The site on Crammer, a fly protein, posed a problem of mixed chemistry. Its helices and loops presented aromatic and aliphatic side chains, which favor burial, alongside charged groups and exposed backbone, which need polar partners once water is displaced. The binder was an antibody Fv, numbered sequentially along each chain shown. All structures and effects on binding described here came from a predictive model, not from experiment.

Target sequence: MSLVSDEEWVEYKSKFDKNYEAEEDLMRRRIYAESKARIEEHNRKFEKGEVTWKMGINHLADLTPEEFAQRCGKKVPPN

Starting design: VH: QVQLVQSGPEVKKPGTSMKISCKASGFTDSYYLVQWVRQARGQRLEWIGWIFFENGWTNYAQKFQERVTITRDMSTSTAYMELSSLRSEDTAVYYCAANPFGFLSFQYWGQGTLVTVSS VL: DIQMTQSPSSLSASVGDRVTITCRASQSTGNEVNWYQQKPGRAPKLLIYAELLEASGVPSRFSGSGSGTDFTLTISSLQPEDFATYYCQQFGSRTITFGQGTKLEIK

Predicted complex (target, then binder):
């Protein structure tokens, strides 16, 4: 899996005040790259008129799905 | 495009439960949240919780945690919110809203469901 | 947990005016504030994402700014369709809360 450029990754971390030790930094960079790819795929659909809104990159883009789901309060098992 | 259609208004007695539905259409996958928010007359919006449609994971506001259950049915693309032990202060318009996974904004909104709790 | 206090609670203005609405968080939100517009009898509408204005169909006259605890929604030149109630919303690490609203009325 390709990582985003050093410049982009540094900019993202600076914008959202992120500071990671080396091992975590690599993991977070990979998660960020995956989120960006999903956002770009969605935005291609926007350009084709298939969806009516565009996605942007936010401070949650380097979270795993599990981390995002657990961010605010208790988790309840799936129905 | 994306539409959320909620079930109709309800009148309930204190101590009972209510369950409202929110049918989502127009999403191209299941990687989205359905969130529930309520608004009593003249009051601010109040977040209740969300469900991740892909796997059914939920997150509830602390205020409602003991009384709310949010579920979904993937075959009908419908989310449900049930609130138990109703009181008069639960009278409000209840909205569902939806957004892609990874965001906590409220991008698409249902039309609202008025729930009135009175004896 | 995090309380959001908007000011003013109501505001009268004319078409073409520049308007600012403020929202103060009881503790830092880390720039995680969204803005919504609501008209009577209607569901709210998302105007401003916290860090980015990526939503389609939001007029350029709407802008958001601020950080930490203080946030501002600015409408640079009011249009007739902008008279509504505006809410800020924080989505910090623990809870989602909304401000009490600012009603923008025609003068």
């Amino acid at each position: 899996m390709s990582l985003v450029s050093d410049e982009e990754w540094v900019e993202y971390k600076s914008k959202f005040d992120k500071n990671y030790e080396a091992e975590e930094d690599l993991m977070r960079r990979r998660i960020y790259a995956e989120s960006k790819a999903r956002i770009e795929e969605h935005n291609r659909k926007f350009e084709k008129g298939e969806v009516t809104w565009k996605m942007g990159i936010n401070h949650l883009a380097d979270l795993t799905p599990e981390e995002f789901a657990q961010r605010c309060g208790k988790k309840v098992p799936p129905n | 495009q994306v539409q959320l259609v909620q079930s109709g208004p309800e009148v309930k007695k204190p101590g009972t439960s209510m369950k409202i539905s929110c049918k989502a259409s127009g999403f191209t996958d299941s990687y989205y949240l359905v969130q529930w928010v309520r608004q009593a007359r003249g009051q601010r919006l109040e977040w209740i919780g969300w469900i991740f449609f892909e796997n059914g994971w939920t997150n509830y506001a602390q205020k409602f945690q003991e009384r709310v259950t949010i579920t979904r049915d993937m075959s009908t693309s419908t989310a449900y919110m049930e609130l138990s032990s109703l009181r008069s202060e639960d009278t409000a318009v209840y909205y569902c809203a939806a957004n892609p996974f990874g965001f906590l904004s409220f991008q698409y909104w249902g039309q609202g469901t008025l729930v009135t709790v009175s004896s | 947990d995090i309380q959001m206090t908007q000011s003013p609670s109501s505001l009268s203005a004319s078409v073409g005016d520049r308007v600012t609405i403020t929202c103060r968080a009881s503790q830092s939100t880390g720039n995680e504030v969204n803005w919504y517009q609501q008209k009577p009898g209607r569901a709210p509408k998302l105007l401003i994402y916290a860090e980015l204005l990526e939503a389609s169909g939001v007029p350029s006259r709407f802008s958001g700014s601020g950080s930490g605890t203080d946030f501002t929604l600015t409408i640079s030149s009011l249009q007739p369709e902008d008279f509504a109630t505006y809410y800020c919303q924080q989505f910090g690490s623990r809870t989602i809360t909304f401000g009490q609203g600012t009603k923008l009325e025609i003068k």

In the starting model, heavy L33, F101 and L104 surrounded target F68, while heavy W50 and W57 lay along the same helix. Heavy P100, F103, Q107 and Y108, all in CDR-H3, covered the target loop bearing W53 and M55. Light E32 formed a hydrogen bond to target H59 and a salt bridge with target R71. Each round was built on, and compared with, the best design so far, termed the incumbent.

Round 1 introduced heavy G56A/G102S and gave a predicted loss. Heavy G56 in CDR-H2 had made no persistent contact, whereas the backbone of heavy G102 in CDR-H3 had hydrogen-bonded to target N58. The variant could not be placed reliably on the target. Either glycine may have allowed a loop shape that a side chain disfavors, but their effects were not separated.

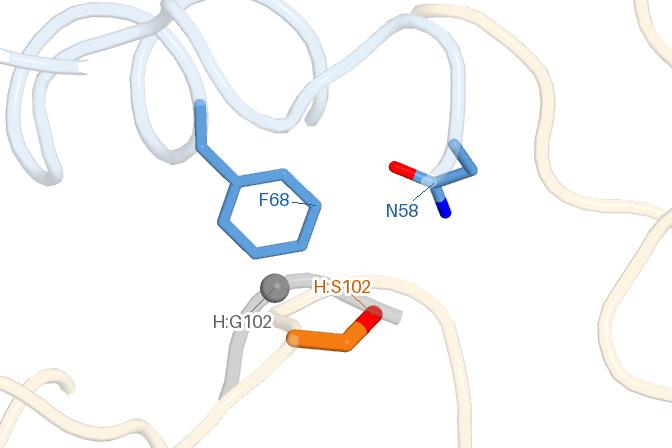
Heavy G102S is shown with target N58 and F68, with the old side chain in gray, the new one in orange and target residues in blue. Dashes in these pictures mark polar contacts in a single prediction; a bond that most other predictions lack is treated as absent in the text.

In round 2, heavy F103L/light R94E was predicted to weaken binding. Heavy F103 had rested against target M55, and light R94 in CDR-L3 had grazed target C72 and G73. Again, no dependable arrangement of the complex emerged. Removing a ring beside methionine and reversing a peripheral charge were both plausible causes, and the starting design remained the incumbent.

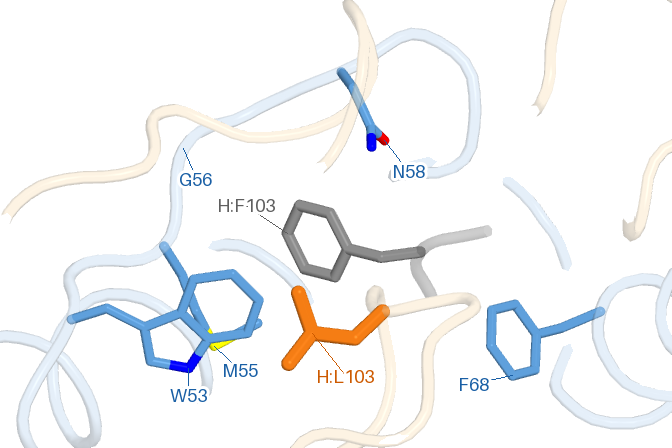
Heavy F103L is shown with target W53, M55, G56, N58 and F68.

Round 3 combined heavy Q107H/light G92S, and the modelled interaction got stronger. Heavy H107 lay against target W53 as the glutamine had, perhaps offering the indole a better flat surface. In CDR-L3, light S92 gave up the glycine's backbone hydrogen bond to target R71 and only brushed R71 and C72. Heavy L104 replaced heavy N59 in packing against target C72, and light S56 left target F46. Neither substitution could be credited alone, and both were carried forward.

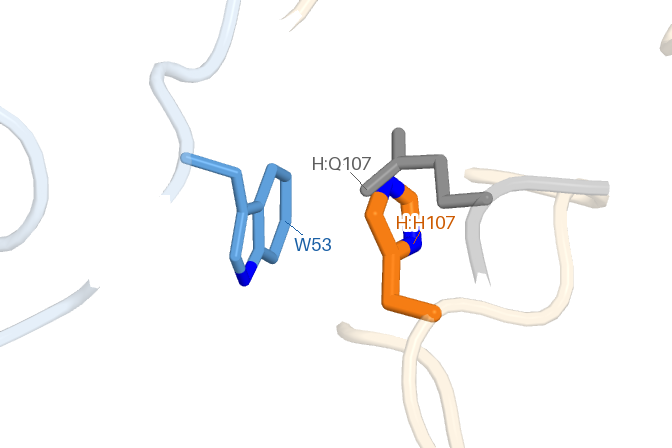
Heavy Q107H is shown beside target W53.

For light E51K in round 4, the predicted effect was negative. This CDR-L2 glutamate had made only marginal contact with target N58, and the lysine found no stable partner, although heavy W57 gained contact with target A69. The contacts explained little, but a positive charge may have been poorly suited to a site containing target R71.

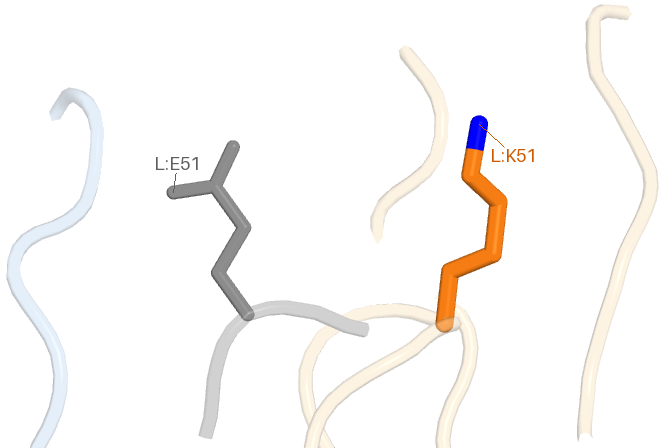
Light E51K is shown with the old binder overlaid on the new pose and no target residue near enough to draw.

Round 5 tested heavy H107L, which was predicted to weaken binding. The leucine still touched target W53, light L52 joined it there, and light L53 formed a backbone hydrogen bond with target K54. These additions did not compensate, suggesting that the flat, polar imidazole suited this position better than a branched aliphatic group. The histidine was retained.

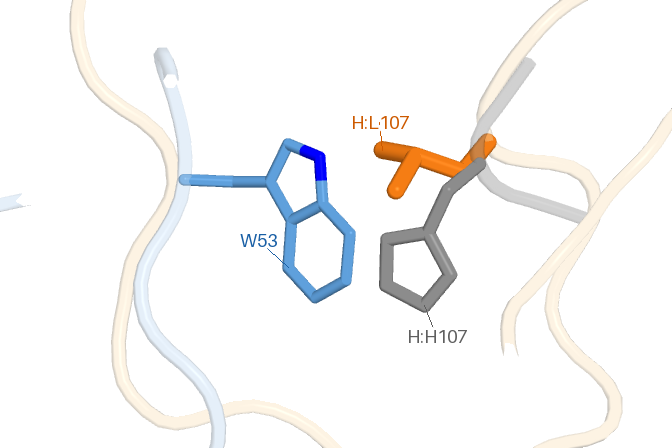
Heavy H107L is shown beside target W53.

Heavy G102S, made alone in round 6, produced a predicted loss. The serine preserved the backbone hydrogen bond to target N58 and added packing against target L60, while light S56 returned to target F46. No lost contact accounted for the result. The cost may instead have come from crowding or backbone strain where CDR-H3 approached the target closely.

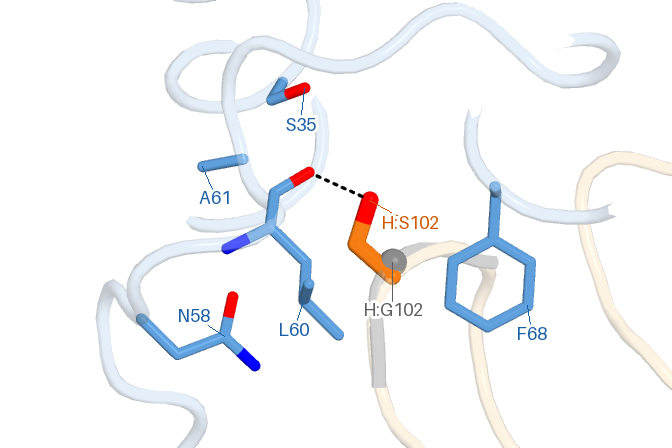
Heavy G102S is shown with target S35, N58, L60, A61 and F68.

With light E51N in round 7, the modelled interaction got weaker. The asparagine lost the glutamate's faint contact with target N58. Elsewhere, heavy W57 and N59 gained packing against target A69 and C72, respectively, and heavy T28 lost a hydrogen bond to target K45. Because a neutral amide and a lysine both fared worse than glutamate, the negative charge itself may have mattered.

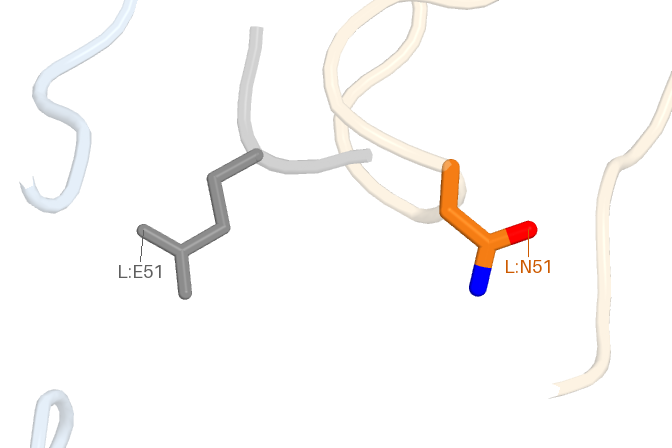
Light E51N is shown with the old binder superimposed on the new pose and no target residue within drawing range.

Round 8 introduced heavy L33F and gave a large predicted gain. This CDR-H1 position packed against target F68 both before and after, so the likely benefit was a fuller fit between two aromatic rings. The neighboring CDR-H2 tryptophans also engaged more of the target, with heavy W50 reaching target K74 and heavy W57 reaching target A69 and K74. The hydrogen bond from heavy T28 to target K45 was lost, as was the contact of heavy L104 with target C72. The gain belonged to a single substitution, and this variant became the incumbent.

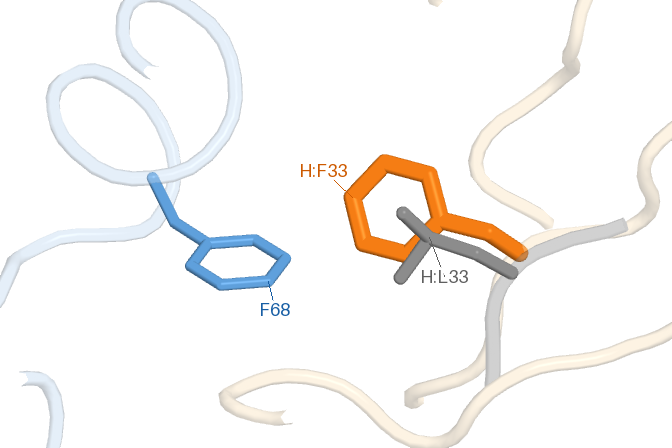
Heavy L33F is shown beside target F68.

In round 9, heavy E54Y/F101Y left predicted binding essentially unchanged. Heavy position 54 in CDR-H2 made no lasting contact with either side chain. Heavy Y101 kept the phenylalanine's packing against target T64, P65 and F68, reached target R38, and hydrogen-bonded to the backbone of target L63. Heavy F33 and F52 gained contacts, but heavy Y31, W50 and W57 lost theirs with target R38, K74 and P65, respectively. These changes may have offset one another, and neither substitution was kept.

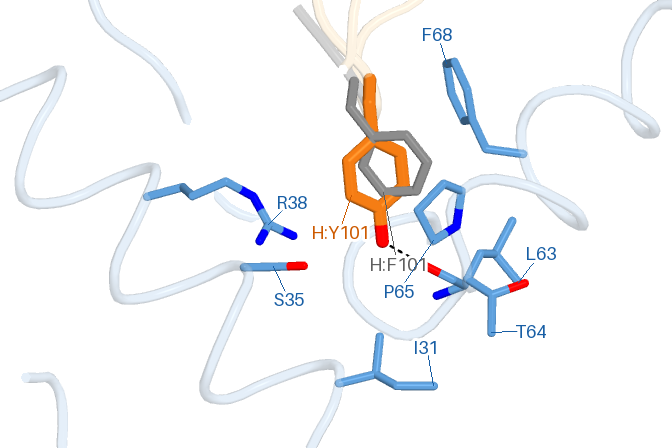
Heavy F101Y is shown with target residues including R38, L63, T64, P65 and F68.

Round 10 paired heavy P100Y/F101Y, and the predicted effect was positive. Heavy Y101 again added the contact with target R38 and the bond to the target L63 backbone, an interaction its hydroxyl could supply. Heavy Y100 covered target W53 and M55 as the proline had, but with a broad aromatic face. Heavy N59 and light S92 gained hydrogen bonds to the target G73 backbone, while heavy T58 lost one to target K74. Comparison with round 9 pointed toward heavy Y100, although neither tyrosine was tested alone. Both entered the incumbent.

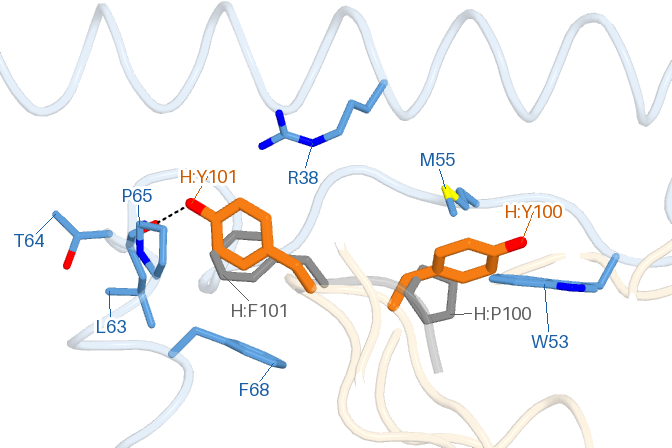
Heavy P100Y/F101Y is shown with target residues including R38, W53, M55, L63 and F68.

Heavy Y31L/light R94S, in round 11, was predicted to strengthen binding. In CDR-H1, heavy L31 packed against target R38, whereas the tyrosine had by then held no steady contact. Light S94 skimmed target G73 as the arginine had. New hydrogen bonds joined light E51 to target H59 and the light F91 backbone to target R71, while both recent bonds to target G73 and the contact of heavy L104 with target R71 disappeared. Leucine may have fitted the aliphatic stem of target R38, and removing a positive charge may have eased repulsion from target R71 and K74. The pair was carried forward with its contributions unresolved.

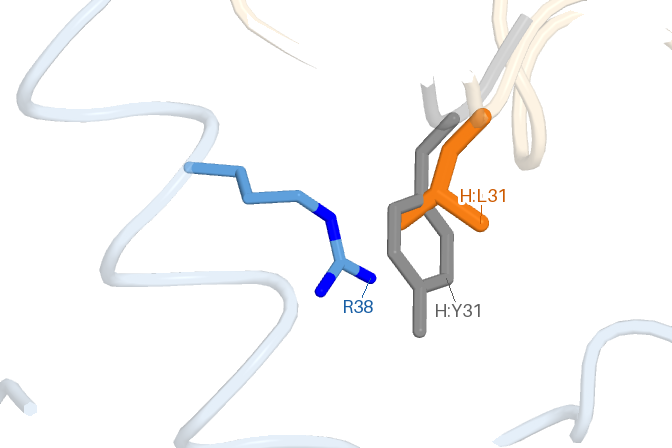
Heavy Y31L is shown beside target R38.

Round 12 introduced heavy N99W/G102M and gave a large predicted loss. In CDR-H3, heavy N99 had only grazed target F68, whereas the tryptophan pressed against target F68 and C72. Heavy M102 kept the backbone bond to target N58 and reached target S35, I39 and A61. However, heavy W50, heavy W57 and light E32 lost packing against target A69, P65 and H59, respectively. Added bulk at the center may have pushed the surrounding loops out of position.

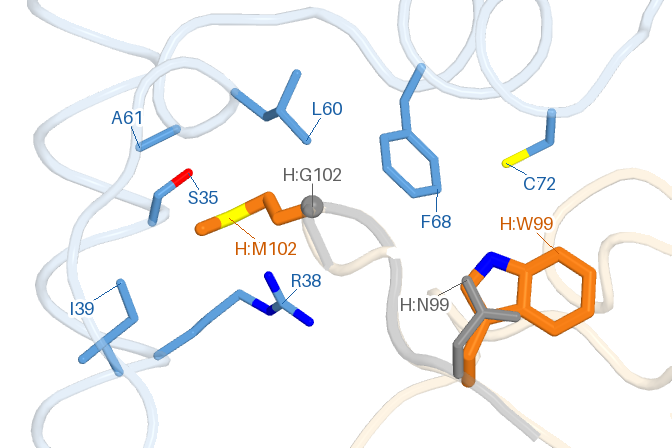
Heavy N99W/G102M is shown with target residues including S35, I39, A61, F68 and C72.

The modelled interaction under heavy L104F/light E51H, in round 13, got weaker. Heavy F104 retained the leucine's contacts with target L60 and F68 and extended to target R71 and C72. Light H51 lost the glutamate's packing against target N58 and its hydrogen bond to target H59. Light E32 also lost its bond to target H59 and its salt bridge with target R71, and heavy W57 left target P65. The extra nonpolar contact apparently did not repay the disrupted polar network, although either substitution could have been responsible.

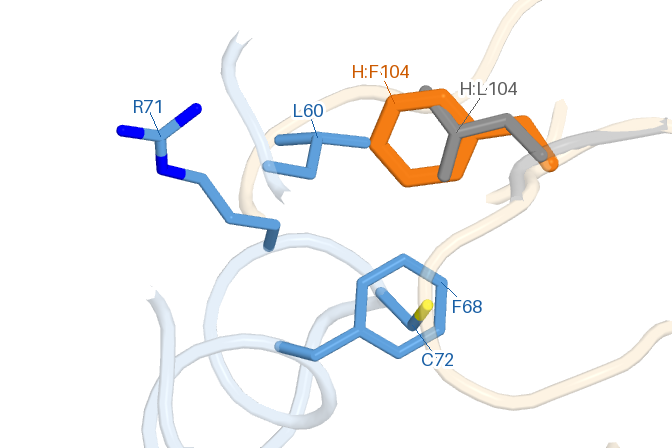
Heavy L104F is shown with target L60, F68, R71 and C72.

Round 14 tested heavy N99Q/light S92D, and the predicted effect was neutral. Both positions stayed in glancing contact, with heavy Q99 near target F68 and now C72, and light D92 near target R71 and now C72 and G73. Gains elsewhere, including heavy Y100 against target H42 and heavy F103 against target W53, may have been balanced by losses that included the hydrogen bonds from heavy Y108 to target W53 and light E51 to target H59. The incumbent was unchanged.

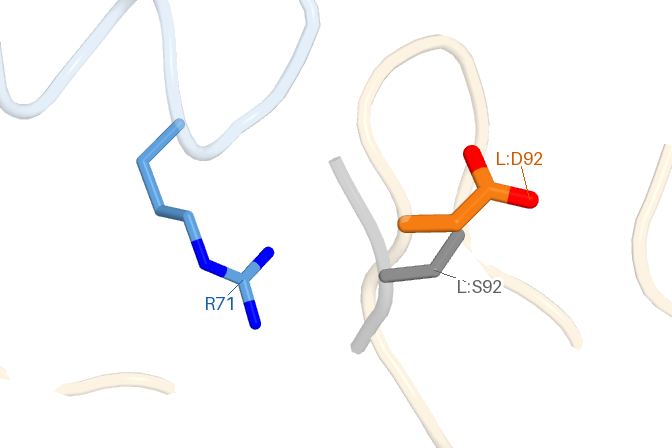
Light S92D is shown beside target R71.

In round 15, heavy W57D/Y100D produced a predicted loss. Heavy W57 had spanned target P65, E66, A69 and K74, but the aspartate kept only a faint contact with K74. Heavy D100 still met target M55 but no longer covered target W53, and light E51 lost its bond to target H59. Small, strongly hydrated carboxylates were probably poor replacements for rings on these surfaces, and the pair was discarded.

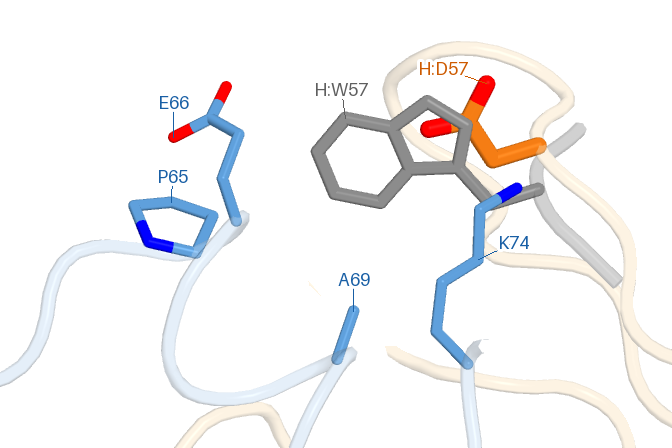
Heavy W57D is shown with target P65, E66, A69 and K74.

The best design overall was the incumbent from round 11, which carried heavy Y31L/L33F/P100Y/F101Y/Q107H and light G92S/R94S. It showed a large predicted gain over the start, and its interface was modelled with confidence.

Final design: VH: QVQLVQSGPEVKKPGTSMKISCKASGFTDSLYFVQWVRQARGQRLEWIGWIFFENGWTNYAQKFQERVTITRDMSTSTAYMELSSLRSEDTAVYYCAANYYGFLSFHYWGQGTLVTVSS VL: DIQMTQSPSSLSASVGDRVTITCRASQSTGNEVNWYQQKPGRAPKLLIYAELLEASGVPSRFSGSGSGTDFTLTISSLQPEDFATYYCQQFSSSTITFGQGTKLEIK

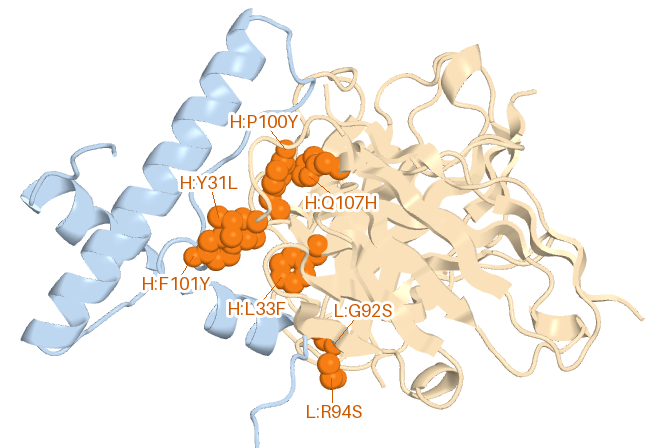
The whole final complex is shown with the target in pale blue, the binder in pale orange and side chains that differ from the start as orange spheres.

Taken together, the predictions favored aromatic coverage of two target surfaces. On the helix bearing target P65, F68 and A69, the clearest preference was for phenylalanine at heavy 33, accompanied by heavy W50, W57, Y101 and L104. The loop bearing target W53 and M55 was covered by heavy Y100, F103, H107 and Y108, with histidine preferred to leucine at heavy 107. The polar patch of target N58, H59 and R71 was best served by glycine at heavy 102 and the acidic side chains of light E32 and E51. Leucine at heavy 31, tyrosines at heavy 100 and 101, and serines at light 92 and 94 were favored only as members of pairs. The predictions disfavored adding a side chain at heavy 102 or removing the charge at light 51, and paired substitutions also argued against crowding the center of CDR-H3 or exchanging interface rings for aspartate. Additional contacts alone were no assurance of stronger predicted binding.